Designing a minibinder for a GCN5-related N-acetyltransferase

The target is a GCN5-related N-acetyltransferase from Micrococcales.

Target sequence: MSIYRARVANMLLTSEPLGDTPPRPPAGVTLHPIGEQDLADVGRAYWRTYLGTPEEMTLTKATHDVLAAWNGEYGRWLTPGSFLARVNDELSGAILTVDDPPWPDVPRGPFIIDLFVLPDMRRRGIGRALVQAVQYALRTSIGLRVDDSAAEAHMLYISLGFSPAT

Starting binder: VNLISMSYDELIRYLRRNLRDEAEDIADNSEDADDVRSVRSRRRRRAAADDDEDGEDDLARDLLEMLYAYFKENGNEEAAEELLRQ

Predicted complex (target, then binder):
Amino acid sequence: MSIYRARVANMLLTSEPLGDTPPRPPAGVTLHPIGEQDLADVGRAYWRTYLGTPEEMTLTKATHDVLAAWNGEYGRWLTPGSFLARVNDELSGAILTVDDPPWPDVPRGPFIIDLFVLPDMRRRGIGRALVQAVQYALRTSIGLRVDDSAAEAHMLYISLGFSPAT
Amino acid sequence: VNLISMSYDELIRYLRRNLRDEAEDIADNSEDADDVRSVRSRRRRRAAADDDEDGEDDLARDLLEMLYAYFKENGNEEAAEELLRQ
């Protein structure tokens, strides 16, 4: 049985190798490396973020997908390039980065496989701070995909020095 | 510079090189800039869609509309008028 998915043209972007700007989390926001003890919470936030979107999934599938990423199914997990954000001790967003993702249509090397901010925590600069943390920690070219329908996210990545991968 | 005639690739590179501060301002004031849906790096099954080949053109138009709105909101009529030229 074929299942239709929304037409999504993912634009591949890469950054320049030098992200010399340290992360600037907003007041009240802290950034932390993601450890194994965080994966359940990251999975729940991942699930919540996609509720009401074409990519909605069950909590079980979201949690399994985060564990798959941790276990290397999407490339080698990069601990120095993967962070969560907290506001008042509550997880508010996360960025998951791997090395050498297995897909033939994406660049080799460090690659952000997910970036999300909980809906009620948006417009506070958390996404920017998470990307800057990865750029600063890894100091190398980083790839990502972004939907062609996400013009606002493109503006963010442009401002952080990303451009089309060619 | 005629931004309307640029391809998606040319436009993104131009914005990064020449309007990076403006892109930052636009992103900081956008509700959806932190939306995870904009970073989809896992493999996805492609839906069959007969006329969605022009997603880059739609995105380029959306980016230009955001710039236009930004320049109008900030009173830069000259820059806003430049975007309308064809």
């Amino acid at each position: 049985m074929s299942i239709y998915r929304a037409r999504v043209a993912n634009m591949l972007l890469t950054s320049e190798p030098l992200g010399d700007t340290p992360p600037r989390p907003p007041a009240g926001v802290t950034l932390h490396p993601i450890g194994e003890q965080d994966l359940a919470d990251v999975g729940r936030a991942y699930w919540r973020t996609y509720l009401g979107t074409p990519e909605e999934m069950t909590l079980t599938k979201a949690t399994h997908d985060v564990l798959a990423a941790w276990n290397g199914e999407y490339g080698r997990w990069l601990t120095p390039g993967s962070f969560l954000a907290r506001v008042n001790d509550e997880l508010s967003g996360a960025i998951l980065t791997v090395d050498d993702p297995p897909w033939p249509d994406v660049p080799r090397g460090p690659f952000i496989i997910d970036l999300f901010v909980l809906p009620d925590m948006r417009r506070r600069g958390i996404g920017r701070a998470l990307v800057q943390a990865v750029q600063y920690a890894l100091r190398t070219s980083i790839g990502l995909r972004v939907d062609d329908s996400a013009a606002e996210a493109h503006m963010l990545y442009i401002s952080l020095g990303f451009s089309p991968a060619t | 510079v005629n931004l309307i005639s640029m391809s998606y690739d040319e436009l993104i590179r131009y914005l990064r090189r020449n309007l990076r501060d403006e892109a930052e301002d636009i992103a900081d004031n956008s509700e959806d800039a932190d939306d995870v849906r904009s970073v989809r790096s896992r493999r996805r099954r492609r839906a069959a869609a007969d006329d969605d080949e022009d997603g880059e053109d739609d995105l380029a138009r959306d980016l230009l509309e955001m710039l236009y709105a930004y320049f109008k909101e900030n009173g830069n009529e000259e820059a806003a008028e430049e975007l309308l030229r064809q």

Nothing here was measured: every structure and every effect on binding is a model's prediction.

Step 1. If I introduce I26V and R37M into the binder, does predicted binding go down? Result: Yes, it drops. In the starting design, I26 in the first helix rests on target M155, and R37 in the short strand lies against target Y50. Valine shortens one contact and methionine removes the charge from the other, but with no reliable pose for the variant, neither can be singled out. The starting design remains the running best.

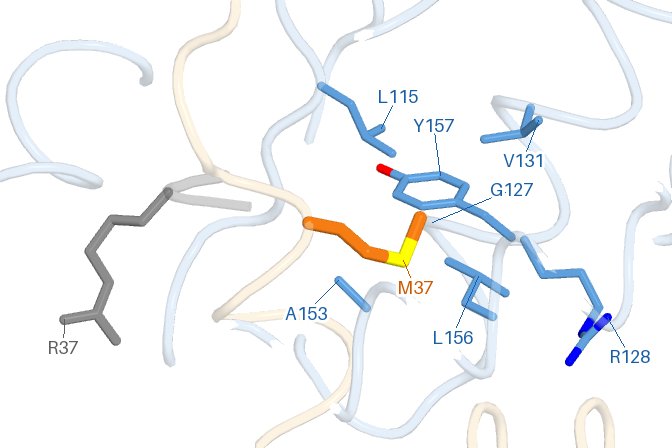
R37M overlaid on the earlier pose near target L115, L156 and Y157, with the old side chain gray, the new one orange and target residues blue. Here and below, any dashes link polar atoms that lie close in one sampled model; a bond that most other predictions lack is treated as absent in the text.

Step 2. Do R16N, D32Y and S38Y improve, impair or maintain predicted binding? Result: They likely impair it. In the binder's loop, Y32 removes a like-charge pairing with target E152, and Y38 fills space against target L115, R145 and V146, hydrogen-bonding to Y157. However, the shorter N16 in the first helix loses target S163, and binder A33 leaves target E152. These losses may outweigh the gains, and the mutations are dropped.

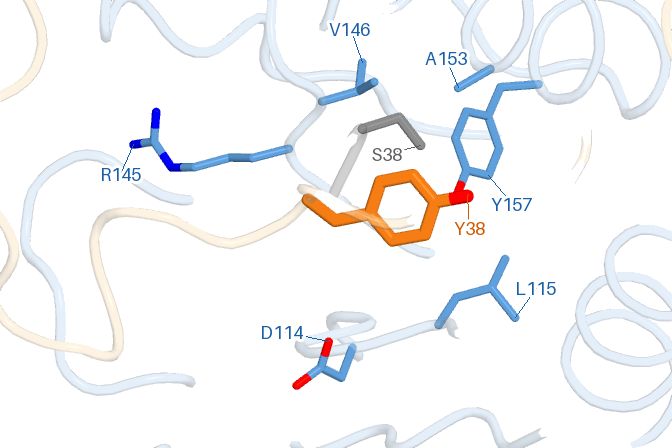
S38Y among target L115, R145, V146 and Y157.

Step 3. Would R16G, A33E, R45Y and L59Y tighten or loosen the modelled grip on the target? Result: Loosen it greatly. No trustworthy pose emerges, so explanations are tentative. Glycine removes the side chain that reached target G161 and S163, E33 puts an acid beside target E152, and Y45 replaces a contact with target R5. Tyrosine may also crowd the spot where L59, in the second helix, met target D148, A151 and H154. None is kept.

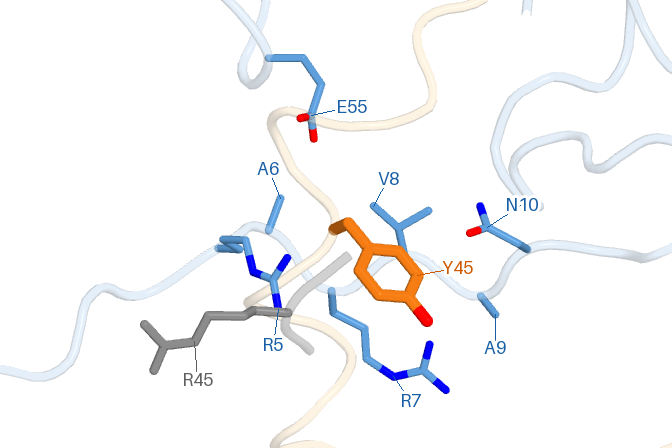
R45Y overlaid on the earlier pose near target R5, R7 and E55.

Step 4. Does predicted binding rise after V36T and E56R? Result: Yes, it rises. T36 in the strand still touches target L115, and R56 in the second helix still touches target M11. The new contacts come from binder S41, which hydrogen-bonds to the backbone of target I113 and R145. The loop may be better seated, though which mutation helps is unclear. This becomes the running best.

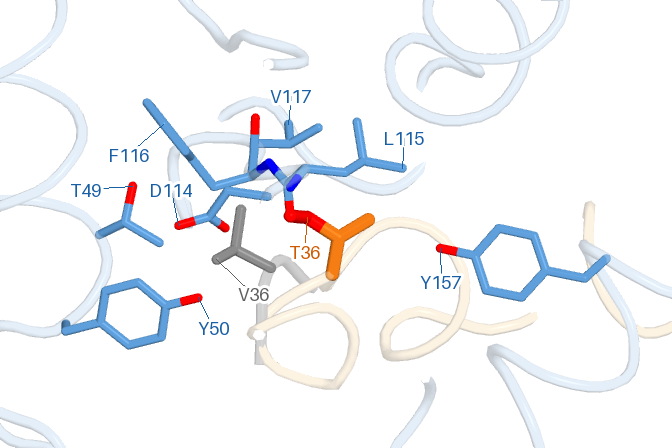
V36T beside target L115, F116 and Y157.

Step 5. What happens to predicted affinity when D34E and V39H are introduced? Result: It falls sharply. Binder D34 was hydrogen-bonded to the backbone of target R123, R124, G125 and G127, while V39 nestled against target D114, L115 and Y157. A longer acid or a polar ring could disturb these loop contacts, but the variant has no dependable pose to show how. The step 4 design stays.

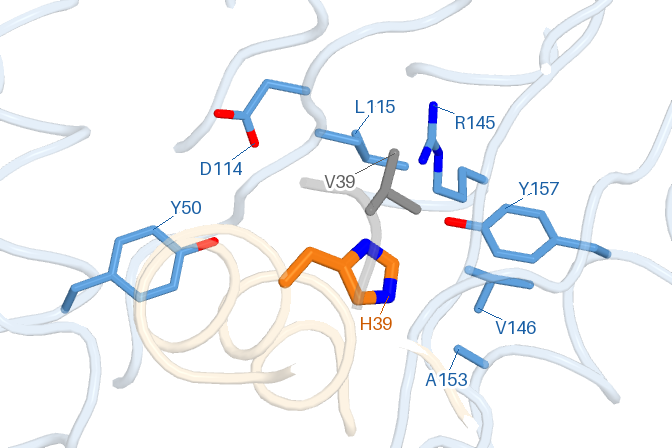
V39H overlaid on the earlier pose near target D114, L115 and Y157.

Step 6. If I introduce D34E, R42Q, G55A and M66L, does predicted binding go down? Result: No, it goes up. E34 keeps hydrogen bonds to the backbone of target R123 and G127 and also lies against V117. Q42 gives up salt bridges to target D65 and D114 and touches R145 instead. In the second helix, A55 reaches target D148, and L66 retains methionine's contacts with target A151, E152 and M155. Alanine and leucine both suit a helix, but the credit belongs to the group. All four enter the running best, so D34E is acceptable in this company.

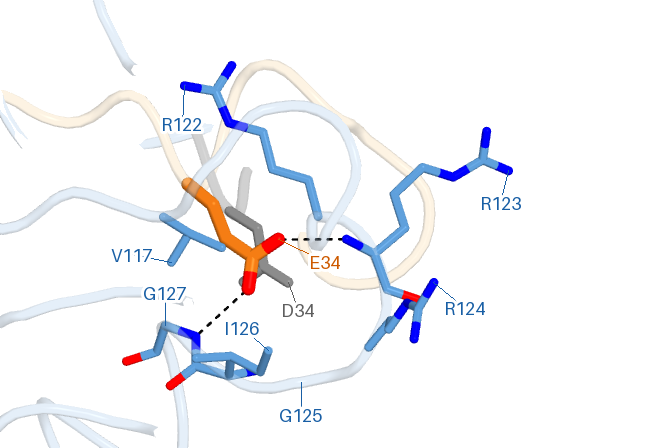
D34E beside target V117 and the loop from R122 to G127.

Step 7. Do E34K, Q42H and L63V improve, impair or maintain predicted binding? Result: They likely impair it severely. The binder shifts, and K34 loses the hydrogen bonds to the target loop, merely grazing R122. A positive charge is plausibly a poor match for backbone NH groups flanked by arginines. H42 finds no lasting partner, and the smaller V63 in the second helix keeps target M155 but loses A151. The step 6 design stays.

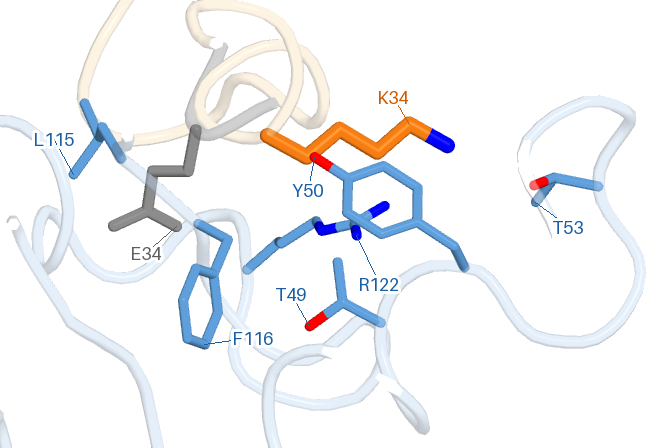
E34K with target Y50, F116 and R122.

Step 8. Would V39F and R45F tighten or loosen the modelled grip? Result: Neither, likely. In the binder's loop, V39 only brushed the target, whereas F39 spreads across target residues I112 to L115 and L144. F45 trades a salt bridge with target D147 for contact with Y4. Gain and loss may cancel, and the running best is unchanged.

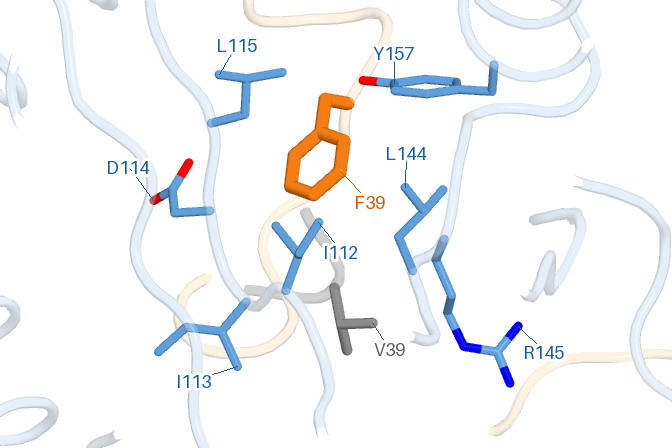
V39F against target I112, I113, L115 and L144.

Step 9. Does predicted binding rise after E24Q, D35V and V39H? Result: Yes, it rises. Q24 in the first helix still meets target R128, and H39 only skims target W103 and R145. V35 exchanges a salt bridge with target R122 for packing on T49 and Y50. Binder E34 and T36 gain backbone hydrogen bonds with target V117 and L115, and binder R37 bonds to target Y46. Valine favors strands, so it may encourage this pairing, though it is not tested alone. All three join the running best, including V39H, which fared badly in the setting of step 5.

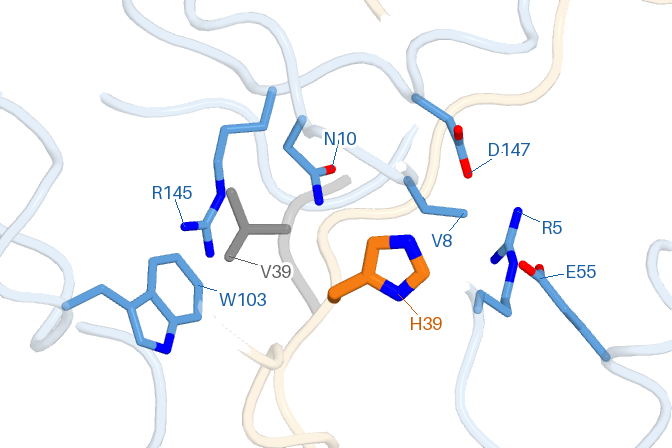
V39H near target W103, R145 and D147.

Step 10. What happens to predicted affinity with E34Q and L66F? Result: It falls steeply. Q34 still pairs with target V117 and bonds to G127, but loses the hydrogen bond to the target R123 backbone. F66 keeps target A151 and E152 but loses M155, as does binder L15. Either the missing charge or the bulky ring could be responsible. The step 9 design stays.

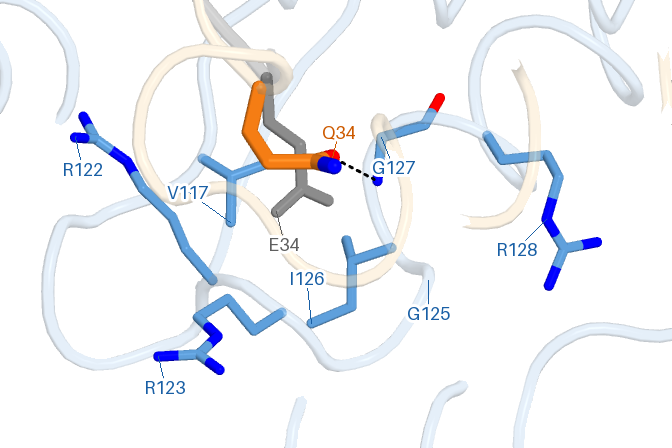
E34Q beside target V117, R122, R123 and G127.

Step 11. If I introduce S41A and D62R, does predicted binding go down? Result: Yes, by a lot. Loop position 41 has no stable target contact before or after. D62 in the second helix hardly reached target A151, while R62 engages target N10 and M11 and forms a salt bridge with D148. But the binder moves, pulling D9 and I12 off target P164, and I12 off I158. The new bridge may come at the expense of the first helix's fit. Neither mutation is kept.

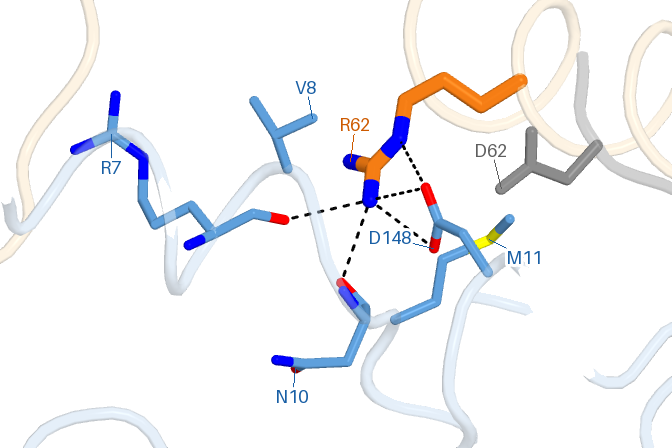
D62R near target N10, M11 and D148.

Step 12. Do Y8A, S41A and L83I improve, impair or maintain predicted binding? Result: They likely impair it badly. Y8 in the first helix touched target M11, H154 and P164 and hydrogen-bonded to H154; alanine does none of this. A41 makes backbone hydrogen bonds to target N10 and R145, position 83 in the third helix stays clear of the target, and the pose shifts. Losing the tyrosine is the natural suspect, although S41A also featured in the previous decline. The running best stands.

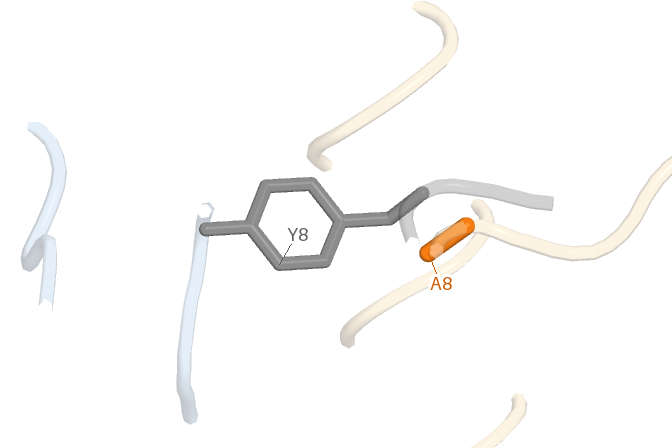
Y8A, with no target residue close enough to be drawn.

Step 13. Would S30T, H39Y and L66Y tighten or loosen the modelled grip? Result: Loosen it markedly. Binder S30 had touched target E152, H39 had little contact, and L66 sat on target A151, E152 and M155. The variant cannot be placed with confidence. Together with step 10, this hints that position 66 has little room for a ring, though both steps include other mutations. All three are discarded.

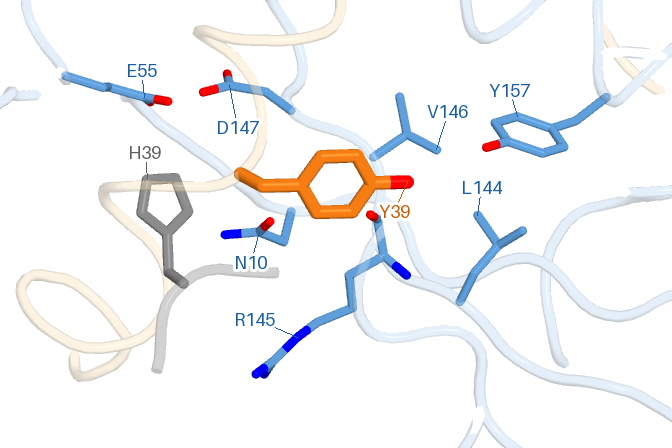
H39Y overlaid on the earlier pose near target R145, V146 and Y157.

Step 14. Does predicted binding rise after L15W and E34W? Result: No, it falls. W15 in the first helix keeps leucine's partners, target M155 and I158. W34 abandons the target loop and its hydrogen bonds for target T49, Y50 and F116. The binder shifts, and D9 and I12 leave target P164. The new aromatic packing apparently cannot repay these losses, so the step 9 design stays.

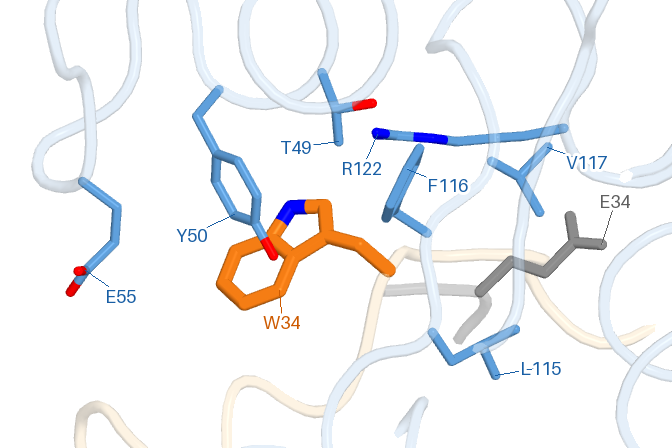
E34W near target T49, Y50 and F116.

Step 15. What happens to predicted affinity with D32E, V35S and D54E? Result: It holds about steady. E32 remains close to the like charge of target E152. S35 replaces packing on target T49 and Y50 with a hydrogen bond to Y50, perhaps an even trade. Position 54 in the second helix loses only a faint contact with target R7. The running best is unchanged.

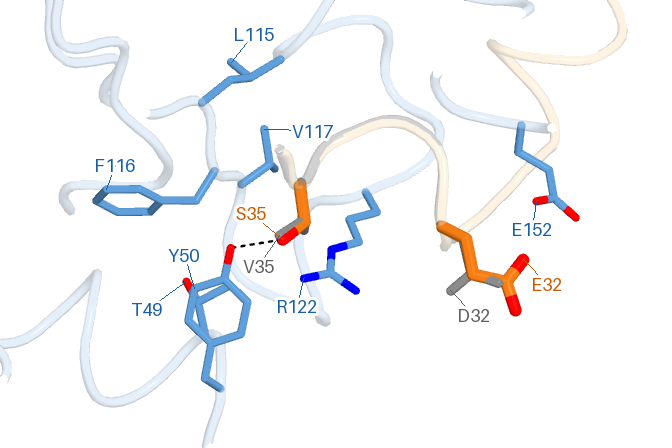
V35S and D32E with target T49, Y50 and E152.

Step 16. If I introduce E34W and V35T, does predicted binding go down? Result: Yes, it drops. W34 lies against target V117, G127 and L156 but makes none of glutamate's hydrogen bonds. T35 touches target Y50 and F116. Since step 15 tolerated a small polar residue at 35, tryptophan is the likelier cause. Neither is kept.

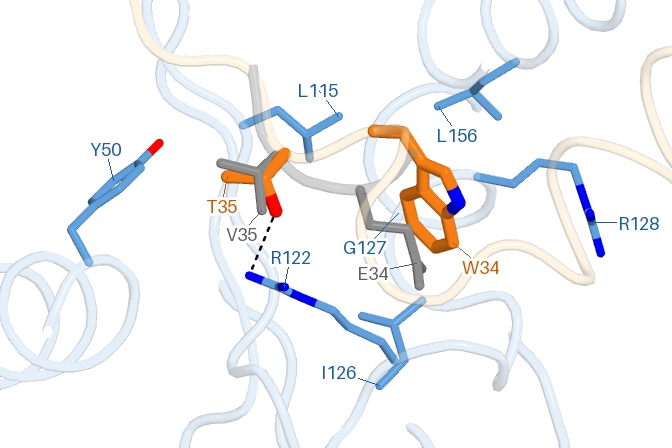
E34W and V35T with target Y50, G127 and L156.

The best design overall comes from step 9 and carries E24Q, D34E, D35V, V36T, V39H, R42Q, G55A, E56R and M66L. It is predicted to bind far better than the start, with a confidently modelled interface.

Final binder: VNLISMSYDELIRYLRRNLRDEAQDIADNSEDAEVTRSHRSQRRRRAAADDDEDARDDLARDLLELLYAYFKENGNEEAAEELLRQ

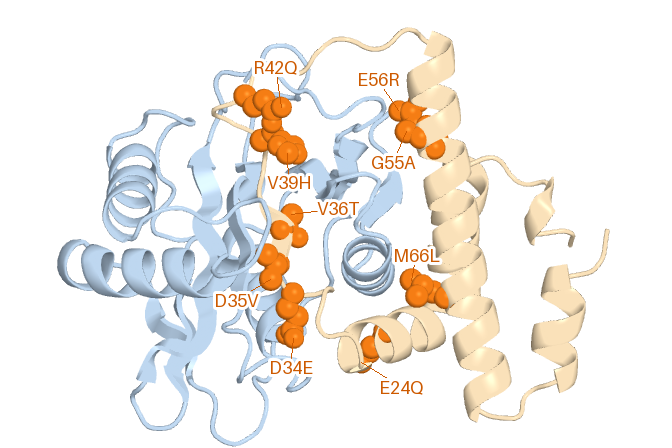
The final complex, with the target pale blue, the binder pale orange and side chains that differ from the start shown as orange spheres.

So what does this target want? The predictions favor an acid at binder position 34, hydrogen-bonded to the backbone of target R123 and G127. Every variant with lysine, glutamine or tryptophan there does worse, though always alongside other mutations. Next to it, they favor a strand that pairs with target L115 and V117, with valine or serine at 35 facing target Y50, threonine at 36, and arginine at 37 reaching target Y46 and E55.

They also favor nonpolar side chains of moderate size along the target helix from A151 to I158, supplied by binder I12, L15, I26, L59, L63, L66 and L67. Binder Y8 adds a ring and a hydrogen bond at target H154, R16 reaches target G161 and S163, and D28 pairs with target R128. The loop from 39 to 45 changes partners between models and gives less certain guidance.

The predictions argue against trimming Y8 or R16, putting aromatic rings at 59 or 66, and accepting new contacts that pull the first helix away from target I158 and P164.